The starting design was an antibody Fv set against the sulfur carrier subunit of molybdopterin synthase from Bacillus.

Target sequence: MITILLFANLREEVGSEKLAIIEKREMYVHQLKKWLKNNYQLQTLDKVMVAINEEFVTDEDIVKAGDIVAFIPPVSGG

Starting design: VH: DVQLQESGPSLVKPSQTLSLTCSVTGDSITSNHWSWIRKFPGNRLEYMGYVSRRGDLIYNPSLKSRISITRDTSKNQYYLDLNSVTTEDTATYYCANGPVGYWGQGTLVTVSA VL: DIVLTQSPATLSVTPGNSVSLSCRASQSDDKYLHWYQQKSHESPRLLIKYISTRASGIPSRFSGSGSGTDFTLSINSVETEDFGMYFCQQSESLRPTFGGGTKLEIK

This is the structural model for those sequences.
């Protein structure tokens, strides 16, 4: 199970701060982003920072079962 | 300025284990993904597998029962072991960083009786 | 697995002319398609990453384009140093794969 944490406008767009995905395969961060975009019409994943288990990662890092993946949009004033 | 250099035997007998070392300079072994790729006679390239920055192993399914990739952070090296080789494993073997990046010089390994 | 099909297998060109090399993917790839050059007795050199971004030190006569399943490497005004093998590679999936290559040779 992969746990996804959503912040700010992403939380509002999905309607939840947390998603759980039953996945037995490893995937790139960019594949997870594509899955989220396809399933949740998200509009801002291009500029989103991603952390796996509280460590910032890139699109080519690997996500696996048991990971907690945070999607953190850039901070905006106001 | 990452540099990678393969080392190991140039001739291995069938049924033995092919063991290669990649020495990395200009980057820490824990800061990148590290790959083994081979080129067969006839210019066909095969991605054998890699170890991720976080230590995850991804192997080509066709090699999964025979391949092992390990790393040694104190020596800044990573390794390929390919068990039970046949003449069809004759190829030039490369180490490389990332899923896309810099490659080593390559080392020709011939599997022959 | 994603199969990459390169065409033509061999391309003969007179230096000074321009060429295009094709790579077709069996599945859609929206960013993670790369090009390498390999000259005789050398290791592969990264030319283009992420469809269209030139790697450091690569001359501007090399460019990449494409979308979906169809990708192109273009070489404007081929120079004698450009002859050799060209491979496309995908990292869209966790198991990267390579095309069969295109040999660029002097006509």
């Amino acid at each position: 199970m992969i746990t996804i944490l959503l912040f700010a406008n992403l939380r509002e767009e999905v309607g939840s701060e947390k998603l759980a995905i039953i996945e037995k395969r490893e995937m790139y961060v960019h594949q997870l982003k594509k899955w989220l975009k396809n399933n949740y019409q998200l509009q801002t994943l291009d500029k989103v920072m991603v952390a796996i288990n509280e460590e910032f990662v890139t699109d080519e890092d690997i996500v696996k079962a048991g990971d907690i993946v945070a999607f953190i949009p850039p901070v905006s004033g106001g | 300025d990452v540099q990678l250099q393969e080392s190991g035997p140039s001739l291995v007998k069938p049924s033995q284990t092919l063991s290669l070392t990649c020495s990395v300079t200009g980057d820490s072994i824990t800061s990148n993904h590290w790959s083994w790729i081979r080129k067969f006679p006839g210019n066909r390239l095969e991605y054998m597998g890699y170890v991720s920055r976080r230590g995850d192993l991804i192997y080509n399914p066709s090699l999964k029962s025979r391949i092992s990739i390990t790393r040694d952070t104190s020596k800044n090296q990573y390794y390929l072991d390919l068990n039970s080789v046949t003449t069809e494993d004759t190829a030039t073997y490369y180490c490389a960083n990332g899923p896309v990046g810099y490659w080593g010089q390559g080392t020709l390994v011939t599997v022959s009786a | 697995d994603i199969v990459l099909t390169q065409s033509p297998a061999t391309l003969s060109v007179t230096p000074g002319n321009s060429v295009s090399l094709s790579c077709r993917a069996s599945q859609s790839d929206d960013k993670y398609l790369h090009w390498y050059q390999q000259k005789s007795h050398e290791s592969p050199r990264l030319l283009i990453k992420y469809i269209s971004t030139r790697a450091s030190g690569i001359p501007s006569r090399f460019s990449g384009s494409g979308s979906g399943t169809d990708f192109t490497l273009s070489i404007n005004s081929v120079e004698t140093e450009d002859f050799g093998m060209y491979f496309c590679q995908q990292s869209e999936s966790l198991r990267p794969t390579f095309g069969g290559g295109t040999k660029l040779e002097i006509k």

Residues are numbered sequentially along each chain, not by an antibody scheme. Nothing here was measured: the structures were predicted, and each outcome came from comparing modelled interfaces.

The Fv sat mostly over the target's loops. Heavy-chain CDR-H2 covered target Ile62 and made salt bridges to the charged residues around it, while light-chain CDR-L3 ran from target Glu26 through Tyr28 to the helix bearing His30, Gln31 and Lys34. Both chains met target Glu60.

The first trial was heavy-chain Asn32→Gly, and the modelled complex appeared about as stable as the starting one. Neither residue at this CDR-H1 position kept steady contact with the target, so removing the side chain probably cost the interface little. Asparagine stayed.

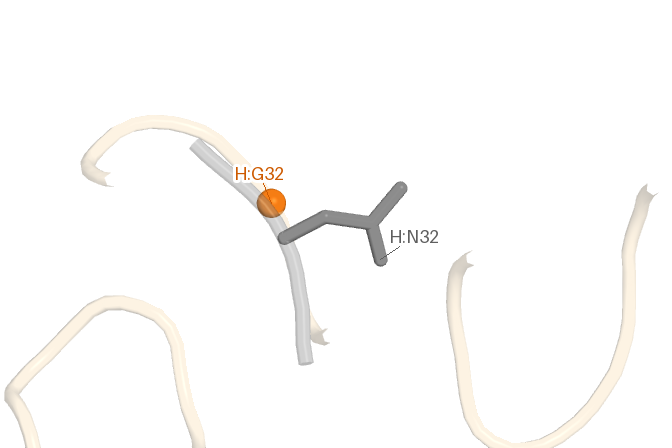
Heavy-chain Asn32→Gly, with the old side chain gray and the new residue orange; target residues, blue in the close-ups, are too distant to appear here. In every panel, a dashed line is a polar contact in that particular model; the text follows the consensus of the predictions, so the two can differ.

The light-chain Tyr32→Ile variant showed reduced predicted binding. This CDR-L1 tyrosine had rested against target His30, and with isoleucine the complex could not be placed reliably. A short, branched side chain may be a poor substitute for a flat ring beside histidine. The swap was dropped.

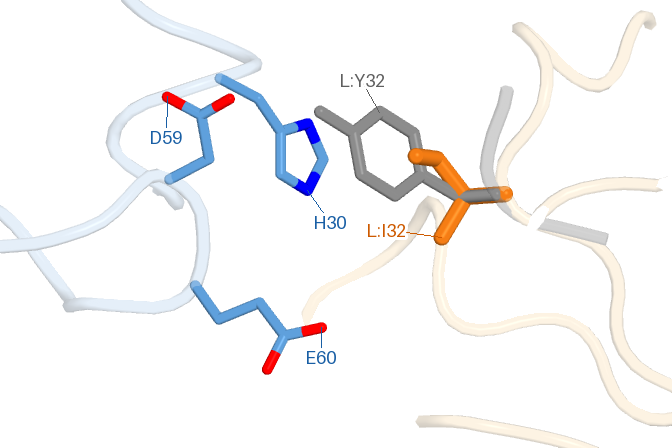
Light-chain Tyr32→Ile, with target His30, Asp59 and Glu60.

The heavy-chain Asp56→Lys/Ile58→Phe variant was predicted to be a worse binder than the starting design. In CDR-H2, Asp56 had formed a salt bridge with target Lys64, and Ile58 had lain against target Glu26 and Ile62. The variant gave no trustworthy arrangement. Charge repulsion or crowding by the ring could be responsible, and both swaps were discarded.

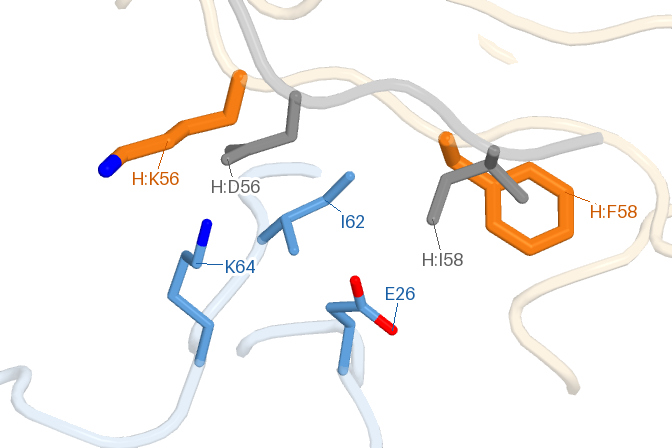
Heavy-chain Asp56→Lys/Ile58→Phe, with target Glu26, Ile62 and Lys64.

Variant light-chain Pro96→Leu behaved as an improved binder in the model. The CDR-L3 proline had only grazed target Tyr28, whereas leucine settled against it, plausibly burying more nonpolar surface. Elsewhere, heavy-chain Arg54 reached target Ile52, and light-chain Glu92 lost its backbone hydrogen bond to target Gln31. This became the best design so far.

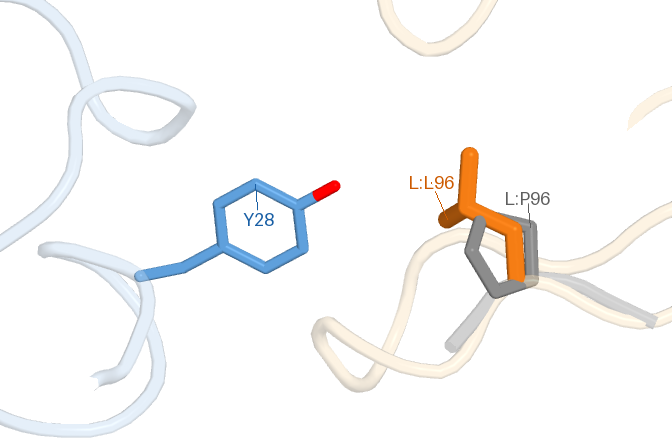
Light-chain Pro96→Leu, with target Tyr28.

Carrying heavy-chain Tyr50→Trp/light-chain Ser91→Asn, the modelled complex appeared more stable than the best design so far. The CDR-H2 tyrosine had lain against target Ile62, and the broader tryptophan covered Tyr28 too. In CDR-L3, asparagine kept serine's backbone hydrogen bond to target His30, leaned on Tyr28 and added a hydrogen bond to Glu60. Light-chain Glu92 also regained its bond to target Gln31. Either swap could have supplied the gain, and both were carried forward.

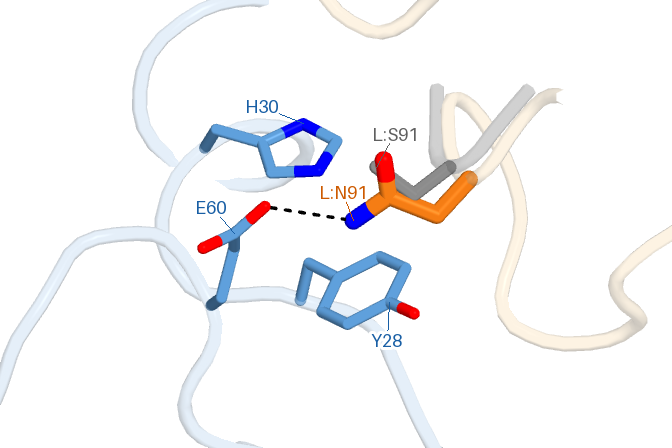
Light-chain Ser91→Asn, with target Tyr28, His30 and Glu60.

The light-chain Asn91→Lys variant showed sharply reduced predicted binding. Lysine lost asparagine's hydrogen bonds and only brushed target Tyr28 and His30. It made no salt bridge with target Glu60, which suggested that fit mattered more here than opposite charge. Asparagine stayed.

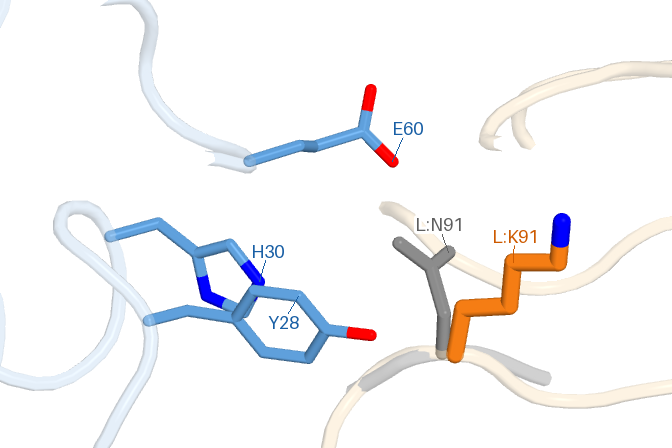
Light-chain Asn91→Lys, with target Tyr28, His30 and Glu60.

The light-chain Asn91→Asp variant was a worse predicted binder than the best design so far. Aspartate, nearly identical in shape, preserved the contacts with target Tyr28 and His30. However, it replaced the hydrogen bond to target Glu60 with a close approach of like charges, implying that the neutral, hydrogen-donating amide mattered. It was not kept.

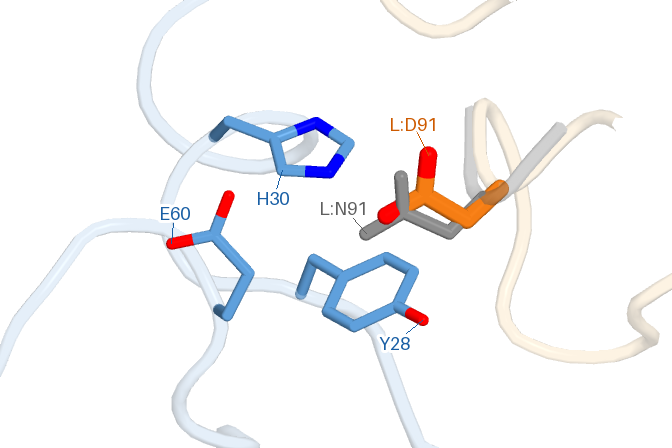
Light-chain Asn91→Asp, with target Tyr28, His30 and Glu60.

Variant light-chain Tyr32→Glu behaved as a severely compromised binder in the model. Tyrosine had by now been lying against both target His30 and Glu60. Glutamate hydrogen-bonded to His30 but brought negative charge close to Glu60, which also lost its hydrogen bond from light-chain Tyr50. Repulsion probably compounded the loss of the ring, and tyrosine stayed.

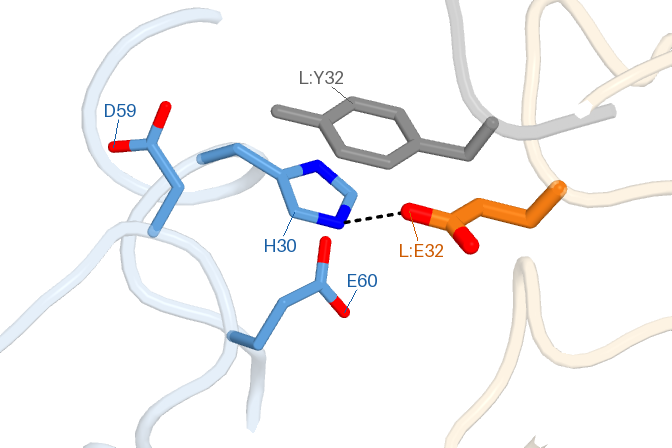
Light-chain Tyr32→Glu, with target His30, Asp59 and Glu60.

With light-chain Glu92→Asp, the modelled complex appeared about as stable as the best design so far. The shorter CDR-L3 residue gave up the salt bridge to target Lys34 and the backbone hydrogen bond to Gln31, leaving only glancing contact. Those bonds evidently contributed little, though glutamate was retained.

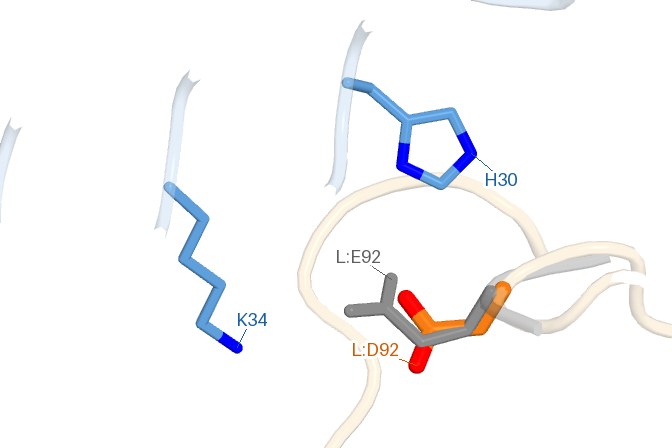
Light-chain Glu92→Asp, with target His30 and Lys34.

The light-chain Tyr50→Lys variant showed reduced predicted binding. This CDR-L2 tyrosine had both pressed against target Glu60 and hydrogen-bonded to it. Lysine hardly reached Glu60, and light-chain Tyr32 and Asn91 lost their hold on it too. The rigid ring may have helped position that glutamate for its neighbours. The swap was dropped.

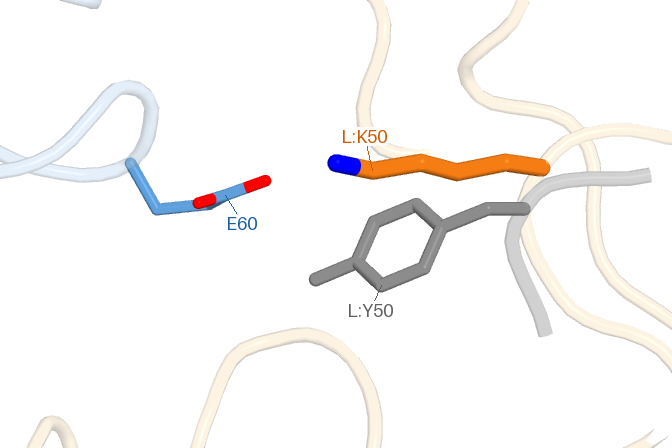
Light-chain Tyr50→Lys, with target Glu60.

The heavy-chain Asp56→Glu/light-chain Ser93→Arg variant was predicted to bind about as well as the best design so far. Glutamate still lay against target Ile62 and Lys64 but lacked aspartate's salt bridge to Lys64. In CDR-L3, arginine only skimmed target Tyr28 and Gln31, as serine had. The bridge may have been dispensable, unless the swaps offset each other. Neither was kept.

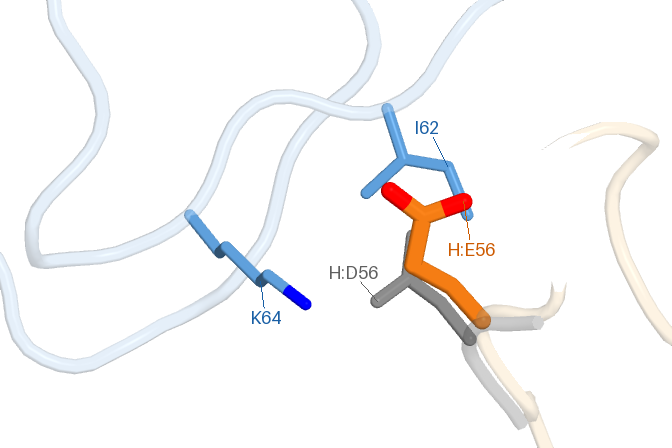
Heavy-chain Asp56→Glu, with target Ile62 and Lys64.

Variant heavy-chain Val100→Pro behaved as an improved binder in the model. The CDR-H3 valine had made no lasting contact, and proline came only just within reach of target Glu60. Heavy-chain His33 and Pro99 actually lost packing against target Asp61 and Glu60, respectively. The contacts did not explain the gain, although proline may have stiffened the loop. This became the best design so far.

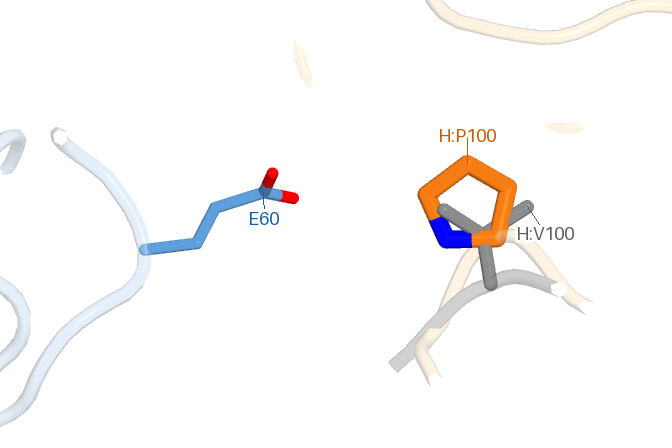
Heavy-chain Val100→Pro, with target Glu60.

Carrying heavy-chain Leu57→Tyr/light-chain Asn91→Trp, the modelled complex appeared less stable than the best design so far. The CDR-H2 leucine had grazed target Glu26, and tyrosine made no steady contact. Tryptophan lay against target Tyr28 and Glu60 but lost the hydrogen bonds to His30 and Glu60. That fitted a preference for a small polar residue at light-chain 91, though the swaps were not separated. Both were dropped.

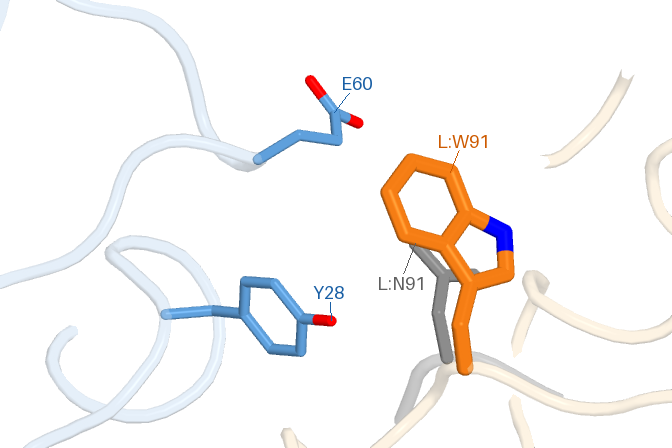
Light-chain Asn91→Trp, with target Tyr28 and Glu60.

The heavy-chain Ser52→Thr/light-chain Tyr32→Val variant showed greatly reduced predicted binding. The CDR-H2 serine had sat against target Ile62, and the tyrosine against His30 and Glu60. No dependable placement emerged. Valine echoed the earlier isoleucine result, but threonine's extra methyl group may also have interfered. Neither was retained.

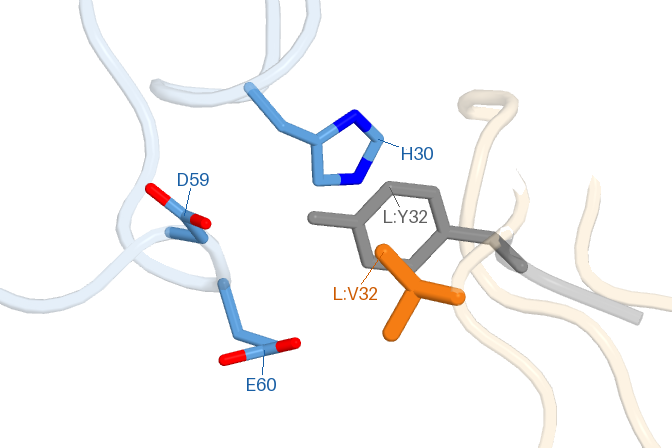
Light-chain Tyr32→Val, with target His30, Asp59 and Glu60.

The light-chain Tyr32→Arg variant was a worse predicted binder than the best design so far. Arginine kept contact with target His30, added a hydrogen bond to it and formed salt bridges with Asp59 and Glu60. Across the interface, however, heavy-chain Ser52 and Arg54 lost their contacts with target Ile62. Complementary charge apparently could not replace the ring's fit, so tyrosine stayed.

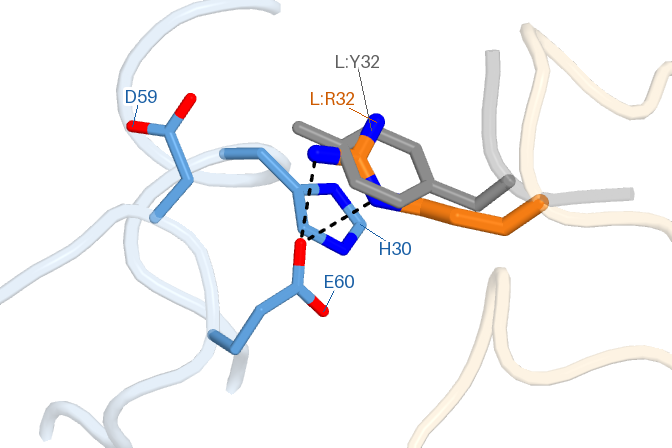
Light-chain Tyr32→Arg, with target His30, Asp59 and Glu60.

Variant heavy-chain Leu57→Lys/light-chain Tyr50→Thr behaved as a compromised binder in the model. Neither new residue held contact with the target. Leucine had contributed only a light touch on target Glu26, so losing tyrosine's packing and hydrogen bond to Glu60 seemed the likelier cause. Light-chain Tyr32 again slipped off target Glu60. Both swaps were discarded.

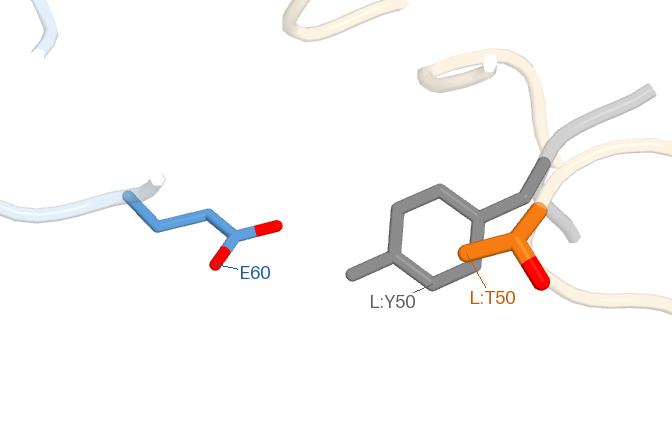
Light-chain Tyr50→Thr, with target Glu60.

With heavy-chain Leu57→Val, the modelled complex appeared about as stable as the best design so far. The faint contact with target Glu26 vanished, suggesting that it was unimportant and supporting the suspicion that the light-chain swaps drove the losses in the earlier pairings. Leucine stayed.

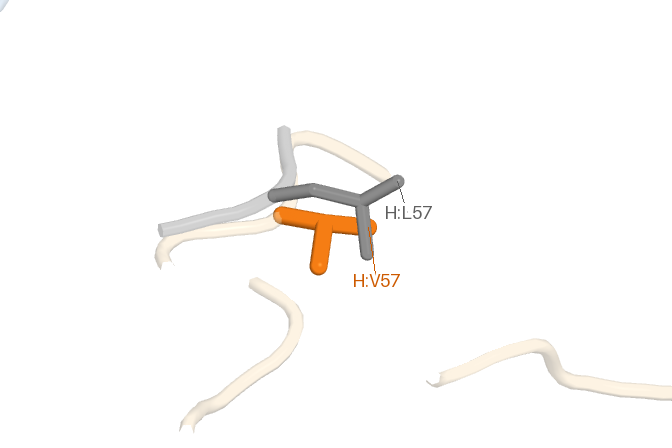
Heavy-chain Leu57→Val, with no target residue near enough to be drawn.

The heavy-chain Arg53→Ser/light-chain Leu94→Arg variant showed much weaker predicted binding. In CDR-H2, serine reduced a salt bridge with target Asp61 to a hydrogen bond. In CDR-L3, arginine kept leucine's contacts with target Glu26, Met27, Tyr28 and Ile62 and bonded to Glu26, but approached the like-charged target Arg25. Neighbouring packing on target Tyr28 and Ile62 was also lost. The weakened Asp61 link or the charge in a largely nonpolar patch could have been responsible, and neither swap was kept.

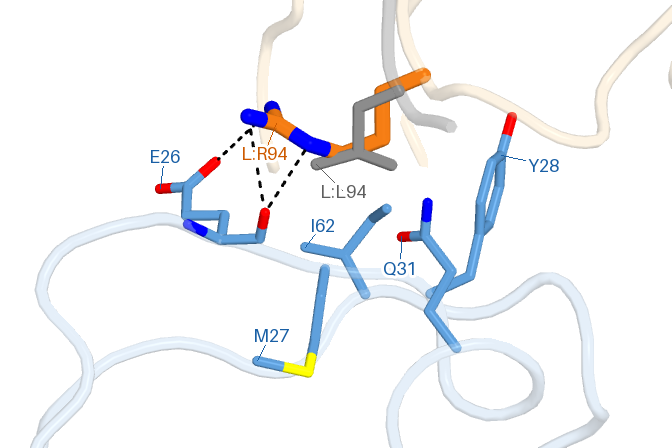
Light-chain Leu94→Arg, with target Glu26, Met27, Tyr28, Gln31 and Ile62.

The best design overall carried heavy-chain Tyr50→Trp/Val100→Pro and light-chain Ser91→Asn/Pro96→Leu. It was predicted to bind far better than the start, with moderate confidence in the modelled interface.

Final design: VH: DVQLQESGPSLVKPSQTLSLTCSVTGDSITSNHWSWIRKFPGNRLEYMGWVSRRGDLIYNPSLKSRISITRDTSKNQYYLDLNSVTTEDTATYYCANGPPGYWGQGTLVTVSA VL: DIVLTQSPATLSVTPGNSVSLSCRASQSDDKYLHWYQQKSHESPRLLIKYISTRASGIPSRFSGSGSGTDFTLSINSVETEDFGMYFCQQNESLRLTFGGGTKLEIK

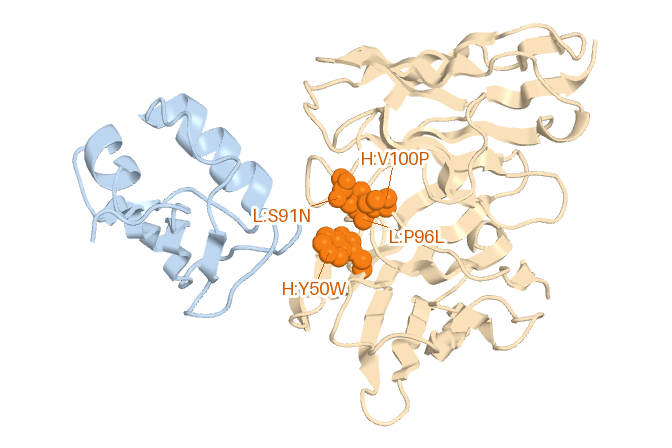
The final complex, with the target pale blue, the binder pale orange and the side chains that differ from the start as orange spheres.

The predictions favored nonpolar cover over target Tyr28 and Ile62, supplied by light-chain Leu96 and Leu94 and heavy-chain Trp50 and Ile58, although only Leu96 was tested alone. Around target His30 and Glu60, they favored tyrosines at light-chain 32 and 50 and a small, neutral hydrogen-bond donor, asparagine, at light-chain 91. Proline was preferred at heavy-chain 100, for unclear reasons. Heavy-chain Arg53, Arg54 and Asp56 complemented target Asp61, Asp67 and Lys64, but their individual worth was unresolved. Heavy-chain 32 and 57 and light-chain 92 tolerated modest changes. The predictions argued against placing acids beside target Glu60, replacing the light-chain tyrosines with branched side chains, and trading a close fit for lysine or arginine merely because the target surface nearby was acidic.